Side-chain replacements in a minibinder designed against TsaE

The surface considered here is a patch of loops and adjoining helices, with a short stretch of strand, on the tRNA threonylcarbamoyladenosine biosynthesis protein TsaE from Bacteroidota. It contains acidic residues, prolines, leucines and a histidine. The binder is a 76-residue protein with three helices. All structures and effects described here are predicted, and none comes from a binding measurement.

Target sequence: MERFEYTLEQIEQAAALCWDKLKQAHVMAFHGEMGSGKTTLIQAMCRLKRVRENVSSPTFAIINEYTYLDESRQLQVIHHIDLYRLRSVDEAIRAGVEDCLDAPGICLIEWPELITSLLPDDTIHIYLEMLADKKRRLQISPAREVFLSLKNNP

Starting binder sequence: RALPESERRPITLEEARAKLRSTFTRFLASGKSPEEFAEYRLESLERHYPFDEELKERALAEFLEYLRRRLREERR

Computed backbone of the complex, before any changes:
């Protein structure tokens, strides 16, 4: 698990790290309490890619869609998902979350715990916590693979 | 260009393979047979990527083989 501590002035470094971890994955799940900076980090990630849309948490809309041009000048799509208000996996499916996971593009998911069962095995998990003095700690868990020899009960 | 829905360019075999194979843990939790799960996942993916029939057949066959192999390893 990789760790990075940052302040608001350093948030672009944290955002760049997140993009680096997404090179081979299409879903990033953001864990953290209210006020831990999940949306702020997602906004920084989108700024680094020059997303033109206003980026805000889609707490009521559930799913926002943004676009950007990647290094190969291919159009990429970001699905920004916030599950805070949902109560069940079925509700998330009806809102279109499973379809977003299957669609082209990247999914950035706030409050992902409700849908752990839907997340791809190679999902990148980000854990944010607020520290003293307005600092944040970002922890990144790599994607998991399920193997018989890796069925450990930690 | 931004693709608002399932009317995007055709998916490549490599892209389909990656999206399908990342769902093995969900397969184990689903209680479905490999055949049922593979068809379910491919149908879901088709809503977002028009597959030609050749690509569909190759993706399904590869994913089925993957699920069966991984399932044998899981049960050893």
């Amino acid at each position: 698990m990789e760790r990075f501590e940052y302040t608001l002035e350093q948030i672009e470094q944290a955002a760049a790290l997140c993009w680096d971890k997404l090179k081979q994955a299409h879903v990033m799940a953001f864990h953290g309490e209210m006020g831990s900076g999940k949306t702020t980090l997602i906004q920084a990630m989108c700024r680094l890619k020059r997303v033109r849309e206003n980026v805000s948490s889609p707490t009521f809309a559930i799913i926002n869609e943004y676009t950007y041009l990647d290094e190969s000048r291919q159009l990429q799509v970001i699905h920004h998902i916030d599950l805070y208000r949902l109560r069940s996996v079925d509700e998330a499916i009806r809102a279109g979350v499973e379809d977003c996971l299957d669609a082209p593009g990247i999914c950035l998911i706030e409050w992902p715990e409700l849908i752990t069962s839907l997340l791809p095995d190679d999902t990148i998990h980000i854990y944010l916590e607020m520290l003293a003095d307005k600092k944040r700690r970002l922890q990144i868990s790599p994607a998991r693979e399920v193997f018989l020899s890796l069925k450990n009960n930690p | 260009r931004a693709l608002p829905e399932s009317e995007r360019r055709p998916i490549t075999l490599e892209e389909a393979r990656a999206k399908l194979r990342s769902t093995f843990t969900r397969f184990l939790a689903s209680g479905k047979s490999p055949e049922e799960f593979a068809e379910y996942r491919l149908e879901s993916l088709e809503r977002h990527y028009p597959f030609d029939e050749e690509l569909k057949e190759r993706a399904l066959a590869e994913f089925l083989e993957y699920l069966r192999r991984r399932l044998r390893e899981e049960r050893r």

A script chooses the replacements, all in the binder. Each variant is made from and compared with the current lead, the best design up to that point.

The first variant combines F to R at position 24, in helix 1, with Y to F at position 40, in helix 2. Neither old residue has assignable contacts, because the starting design has no reliable placement on the target. Predicted binding is reduced, and the starting design stays. The variant's placement is also uncertain, so contacts offer no explanation.

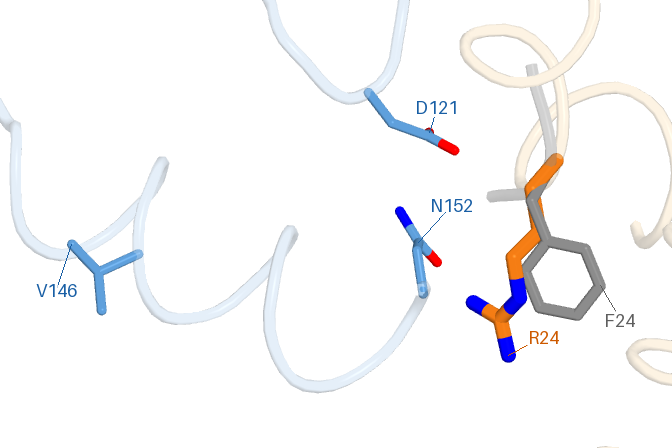
F to R at binder position 24, with the old side chain in gray, the new one in orange, and target D121, V146 and N152 in blue. Each close-up shows one of several predicted models, with close polar atoms joined by dashes; only those that persist from model to model count as bonds in the text.

F to R at position 24 is next paired with R to D at position 47, in helix 2, again with no known contacts beforehand. This pair also reduces predicted binding and is dropped. No dependable pose emerges, and the shared arginine is never tested alone.

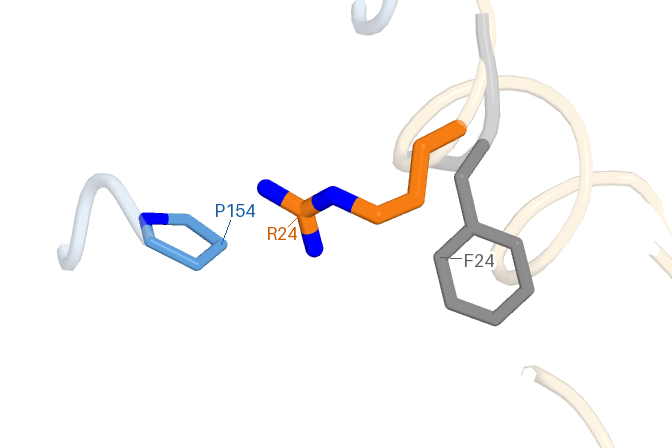
F to R at position 24 near target P154, with the old binder laid onto the new pose.

Another variant of the unplaced starting design carries E to Q at loop position 7 and K to R at position 19, in helix 1. Predicted binding is improved, and this becomes the current lead. The binder now adopts a defined pose, with its R19 lying against target H26 and hydrogen bonding to the backbone of target D102 and A103. Binder Q7 makes no lasting contact. Arginine's flat, branched end can reach several backbone carbonyls, making R19 the likelier contributor, although the replacements are not separated.

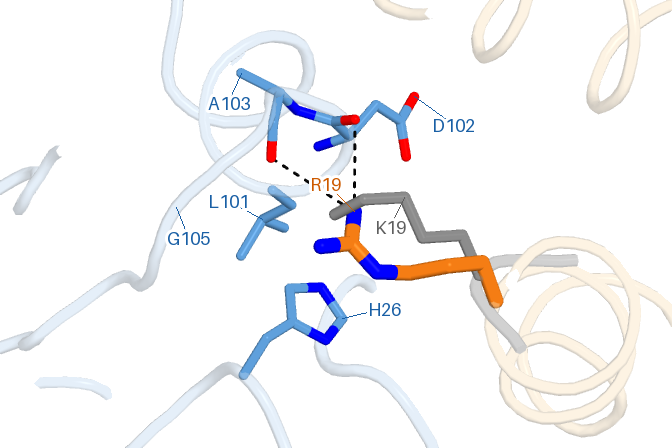
K to R at position 19 among target H26, L101, D102, A103 and G105.

R to E at position 41, in helix 2, reverses the charge of a residue that forms salt bridges with target E98 and D102. The result is reduced predicted binding, so R41 stays. The pose becomes uncertain, plausibly because the new carboxylate is repelled by those acidic residues.

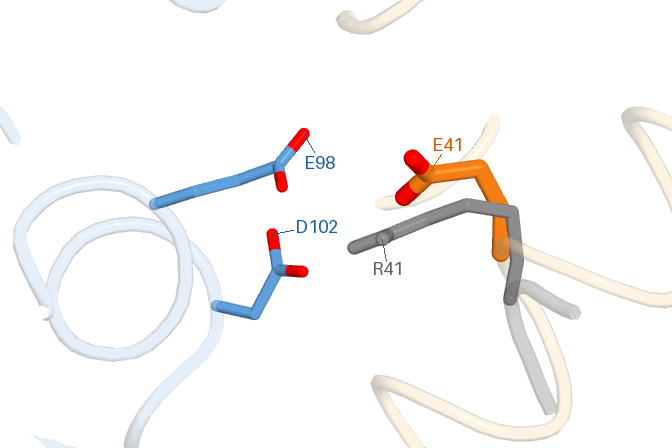
R to E at position 41 beside target E98 and D102.

In helix 1, S to R at position 22 accompanies T to K at position 23. Binder S22 rests on target P120 and shares a backbone hydrogen bond with target D121, which binder T23 only grazes. Predicted binding is greatly reduced, and neither replacement is kept. The variant has no clear placement. Long side chains may crowd this close backbone approach, but either replacement could be responsible.

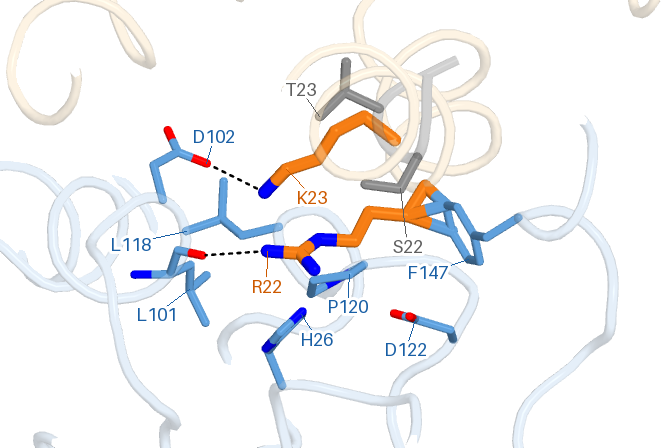
S to R at position 22 and T to K at position 23, with target residues including H26, P120 and D122.

T to R at position 25, also in helix 1, replaces a residue that hydrogen bonds to target D121 through both backbone and side chain. Predicted binding is reduced, and the threonine is retained. No reliable pose remains, suggesting that a short hydroxyl side chain suits this aspartate better than a long one of opposite charge.

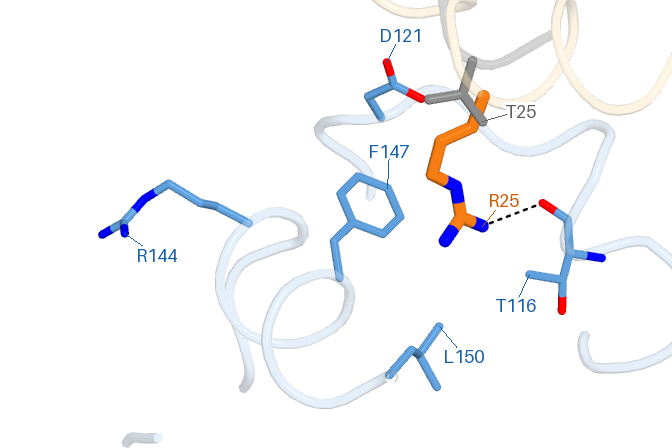
T to R at position 25 with target T116, D121, R144, F147 and L150.

P to S at position 50 alters a loop residue after helix 2 that has no consistent target contact. With predicted binding improved, the variant becomes the current lead. The pose shifts, yet binder S50 has no steady partner either. Removing proline may let the loop relax, but the contacts do not explain the gain.

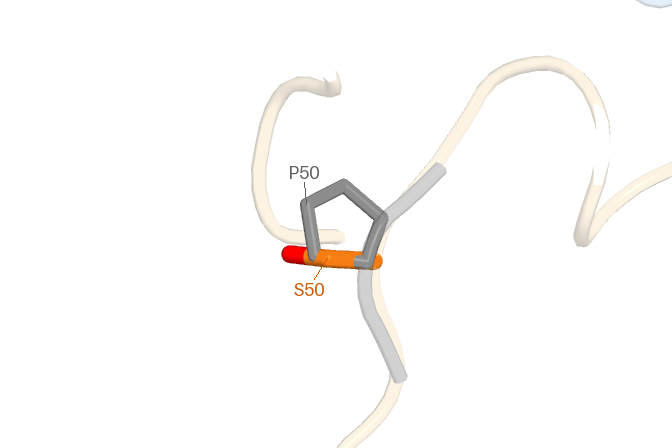
P to S at position 50, with the old binder laid onto the new pose and no target residue close enough to draw.

R to F at position 70, in helix 3, also concerns a residue without a stable target contact. A large reduction in predicted binding follows, and R70 stays. The binder can no longer be placed with confidence. No direct contact accounts for this, though an effect on the binder's own fold is possible.

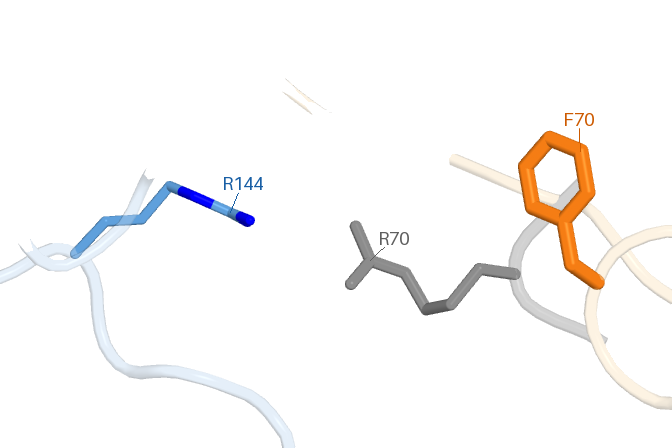
R to F at position 70 with target R144, the variant laid onto the earlier pose.

S to A at position 44, in helix 2, removes a hydroxyl that hydrogen bonds to target D102. Predicted binding is improved, and the alanine is carried forward. It touches D102 lightly, while binder R19 gains a hydrogen bond to the backbone of target G105 and binder R47 loses its salt bridge with target D99. The smaller side chain may let the helices settle more favorably, outweighing the lost polar contacts.

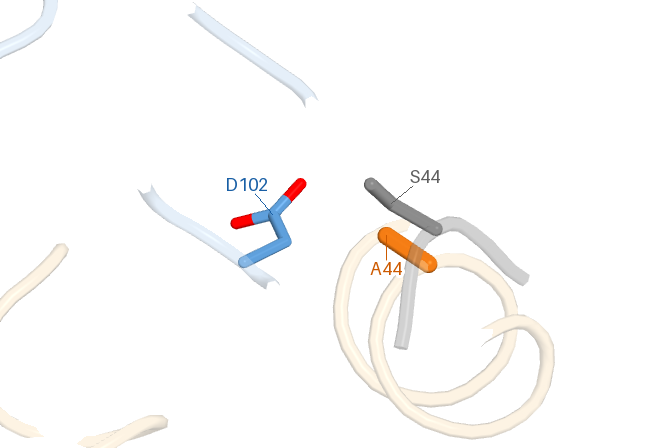
S to A at position 44 beside target D102.

S to E at loop position 6 comes with A to R at position 18, in helix 1. Binder S6 has no regular partner, and A18 just reaches target D122. The pair improves predicted binding and joins the current lead. Binder E6 remains unengaged, while R18 brushes target Q24, A25, H26 and D122. A positive charge near D122 may help, but these light contacts cannot settle which replacement matters.

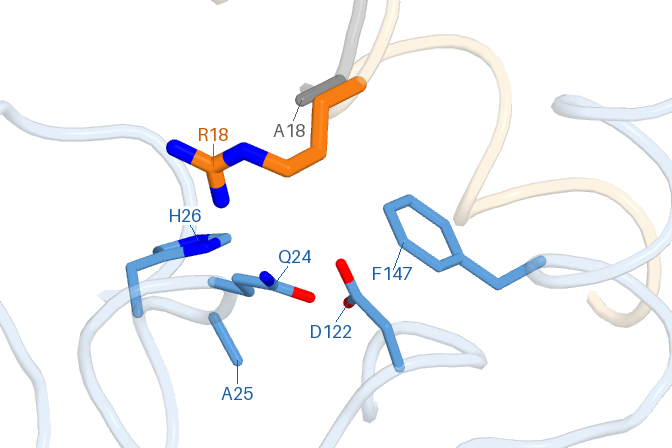
A to R at position 18 with target Q24, A25, H26, D122 and F147.

The next variant has T to S at position 23 and R to M at position 41. Binder T23 grazes target D121, and R41 at this stage forms a salt bridge with target D102. Predicted binding is improved, and both replacements are kept. Each new residue lightly touches its predecessor's partner, and the pose shifts. Binder R26 now lies against target E98 and forms a salt bridge with D102, while binder S22 gains packing on target D122. Binder R9 loses its packing on target P104, and binder R19 its bond to target G105. R26 appears to take over the charge pairing, which would explain why position 41 can accept a neutral residue although an acidic one is disfavored.

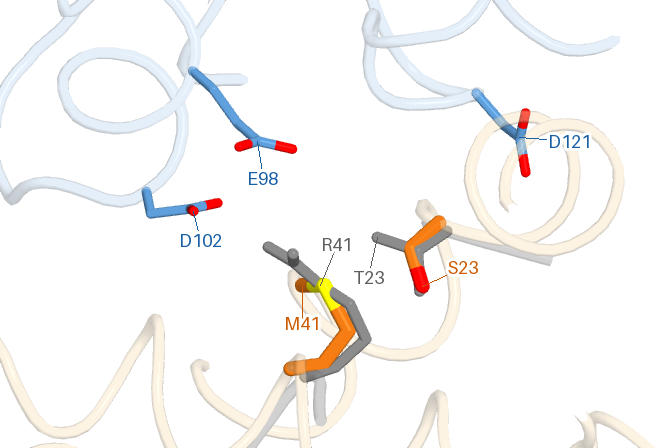
R to M at position 41 and T to S at position 23, with target E98, D102 and D121.

H to M at position 48, in helix 2, replaces a ring that hydrogen bonds to the backbone and side chain of target D99 and sits against target D102, A103 and P104. Predicted binding is sharply reduced, so the histidine stays. The pose is no longer well defined, probably because methionine reproduces neither the ring's hydrogen bonding nor its flat shape.

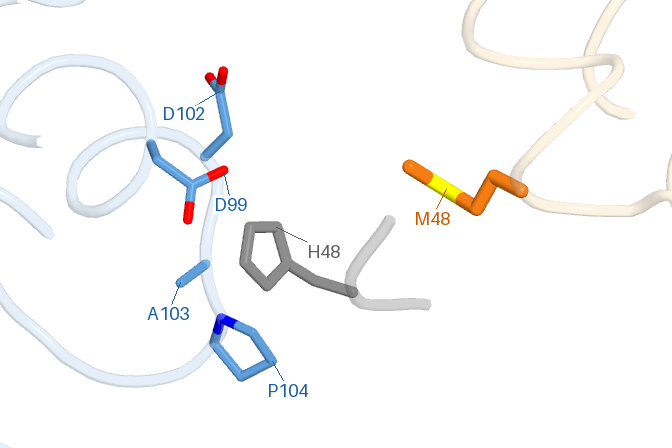
H to M at position 48 with target D99, D102, A103 and P104, the variant laid onto the earlier pose.

S to N at position 22 modestly enlarges a residue that contacts target P120 and D122 and bonds to the backbone of target D121. Predicted binding is essentially unchanged, and the current lead keeps serine. Binder N22 preserves the backbone bond, rests on D121 and D122, and hydrogen bonds to the backbone and side chain of D122. These additions may merely offset the lost packing on P120.

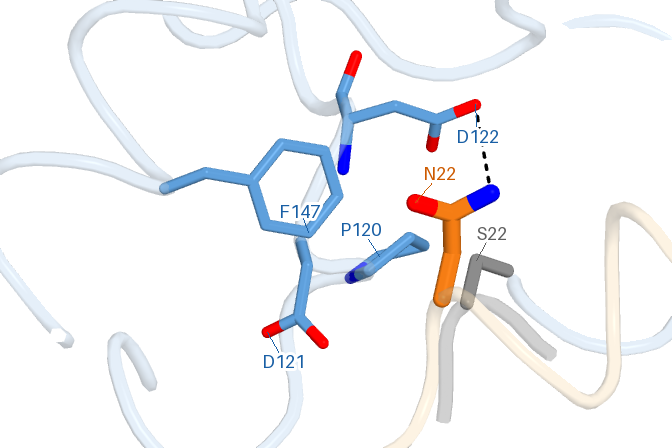
S to N at position 22 with target P120, D121, D122 and F147.

R to K at position 19 is combined with A to L at position 44. Binder R19 packs and hydrogen bonds with target H26 and bonds to the backbone of target L101, D102 and A103, while binder A44 now sits against D102. Predicted binding is greatly reduced, and the variant is discarded. K19 keeps only the hydrogen bond to H26, and L44 skims target E98 and D102. Binder S22 also loses packing on target D122, and binder H48 a hydrogen bond to target D99. Lysine probably cannot span arginine's backbone partners, and leucine may push helix 2 away, but their shares are unknown.

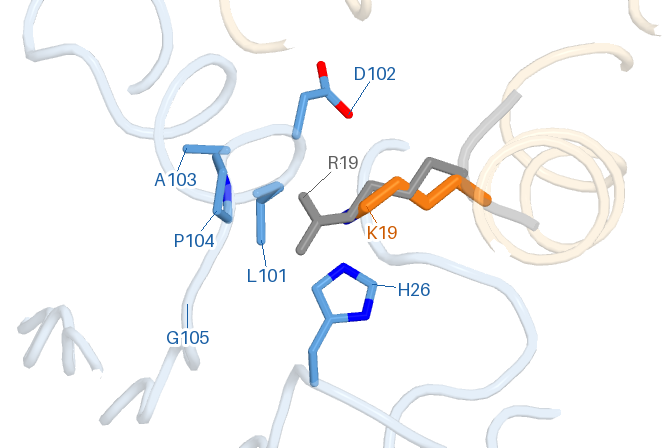
R to K at position 19 with target H26 and L101 through G105.

S to R at position 22 is then paired with T to N at position 25. Both old residues hydrogen bond to target D121, and the serine also lies against target P120 and D122. The pair strongly reduces predicted binding and is not kept. No trustworthy placement results, and either replacement could disturb the close fit around D121.

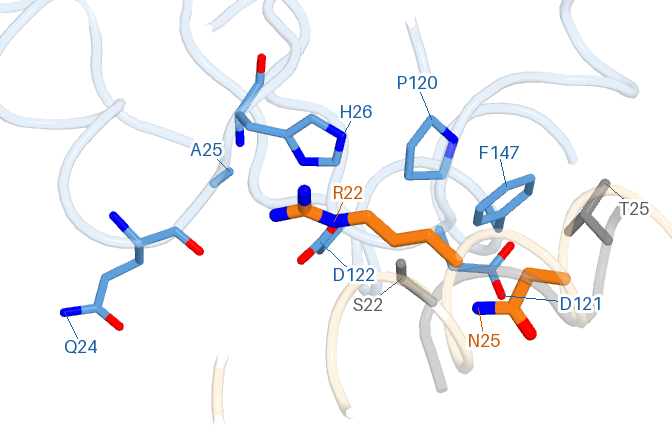
S to R at position 22 and T to N at position 25 near target H26 and P120 through D122, the variant laid onto the earlier pose.

A further variant joins S to R at position 22 with A to V at position 29, in helix 1. The serine contacts target P120 through D122, and the alanine has marginal contact with target S117. Predicted binding is again greatly reduced, leaving the current lead in place. Binder V29 packs against S117. Binder R22 keeps the serine's contacts and adds packing and a hydrogen bond with target H26, while binder R19 loses its hold on H26 and its bond to the backbone of target L101. The new arginine seems to displace R19, although an effect of valine is not excluded.

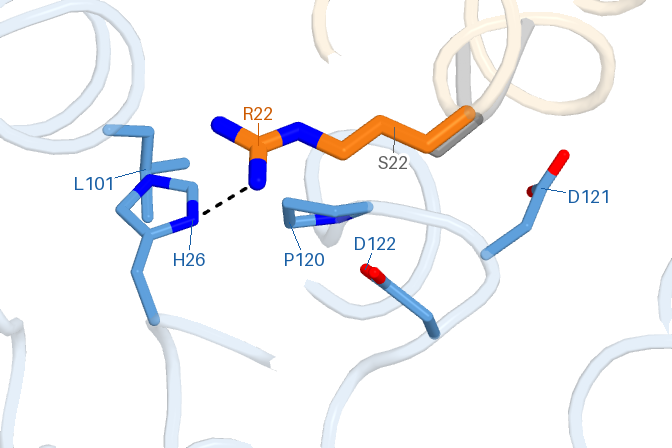
S to R at position 22 with target H26, L101, P120, D121 and D122.

R to F at loop position 9 accompanies R to E at position 19. Binder R9 lightly touches target L75, Q76 and P104, whereas R19 engages target H26 and the backbone of L101 through A103. The reduction in predicted binding is large, and both arginines stay. The variant lacks a dependable pose. Glutamate cannot donate hydrogen bonds to carbonyls and brings negative charge to an acidic surface, a likely cause, though phenylalanine may contribute.

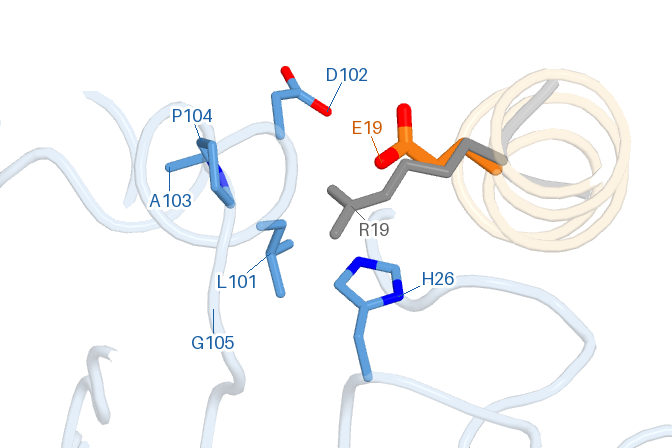
R to E at position 19 with target H26 and L101 through G105, the variant laid onto the earlier pose.

R to Y at position 21 and S to F at position 22 put neighboring aromatic rings in helix 1. Binder R21 grazes target D121, and S22 lies along target P120 through D122. Predicted binding is greatly reduced, and neither is adopted. The placement becomes uncertain, consistent with limited room at position 22, although the tyrosine's effect is not separated.

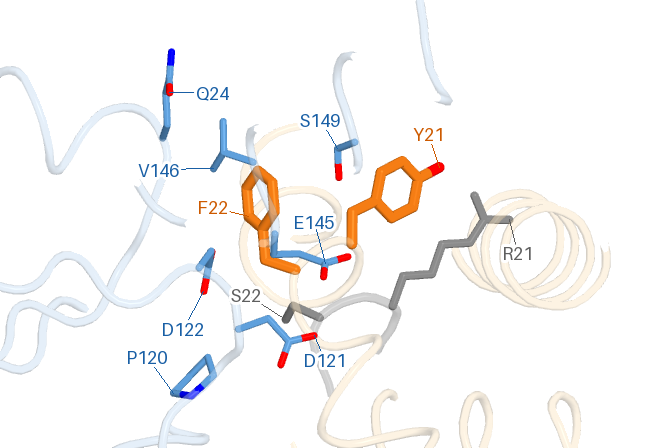
R to Y at position 21 and S to F at position 22, with target residues including Q24, P120, D121 and D122.

T to R at position 25 is combined with H to L at position 48. The threonine hydrogen bonds to target D121, and the histidine bonds to target D99 while resting on D102 through P104. This variant shows greatly reduced predicted binding and is set aside. It has no settled pose, plausibly because it removes closely fitted polar groups from both helices.

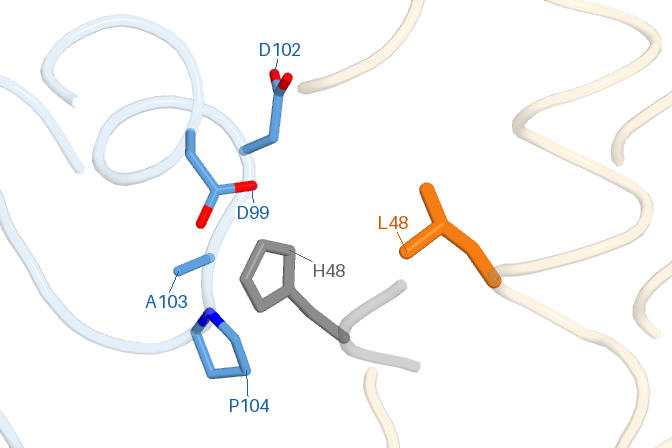
H to L at position 48 with target D99, D102, A103 and P104, the variant laid onto the earlier pose.

The best design overall is the variant that introduces S23 and M41, which also carries E6, Q7, R18, R19, A44 and S50. Its predicted binding is greatly improved over the start, and its interface is modelled with confidence.

Final binder sequence: RALPEEQRRPITLEEARRRLRSSFTRFLASGKSPEEFAEYMLEALERHYSFDEELKERALAEFLEYLRRRLREERR

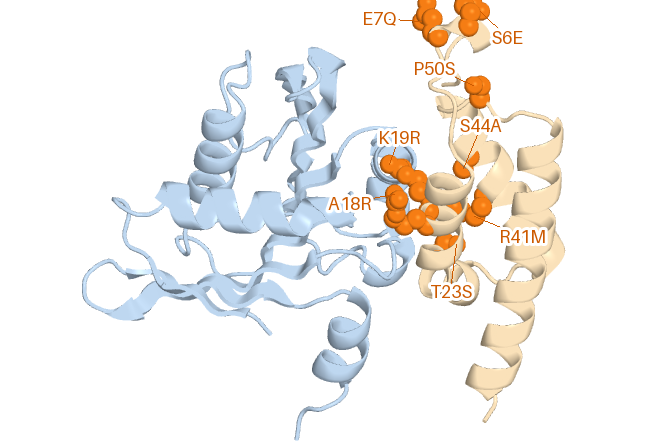
The whole final complex, with the target in pale blue, the binder in pale orange and side chains that differ from the start as orange spheres.

The predictions favor a binder that meets this acidic surface with well-placed hydrogen bond donors on helices 1 and 2. They favor arginine at position 19, against target H26 and the backbone of L101 through A103, and histidine at position 48, against target D99 and D102 through P104. Target D121 is best served by threonine at position 25 and the backbone of binder positions 22, 24 and 25, with a compact serine or asparagine at 22. Alanine suits position 44, beside target D102. Around these, binder R26 pairs with target E98 and D102, binder R47 pairs with target D99, binder Y40 hydrogen bonds to target E98, and binder Y49 rests on target P104.

The predictions disfavor an acidic residue at position 41, arginine at 25, a nonpolar replacement at 48 and, away from the interface, phenylalanine at 70. On the weaker evidence of paired replacements, they also disfavor lysine or glutamate at 19 and bulky side chains at 22 and 44. Despite the target's acidic patch, added positive charge appears useful only where it leaves the existing hydrogen bonds intact.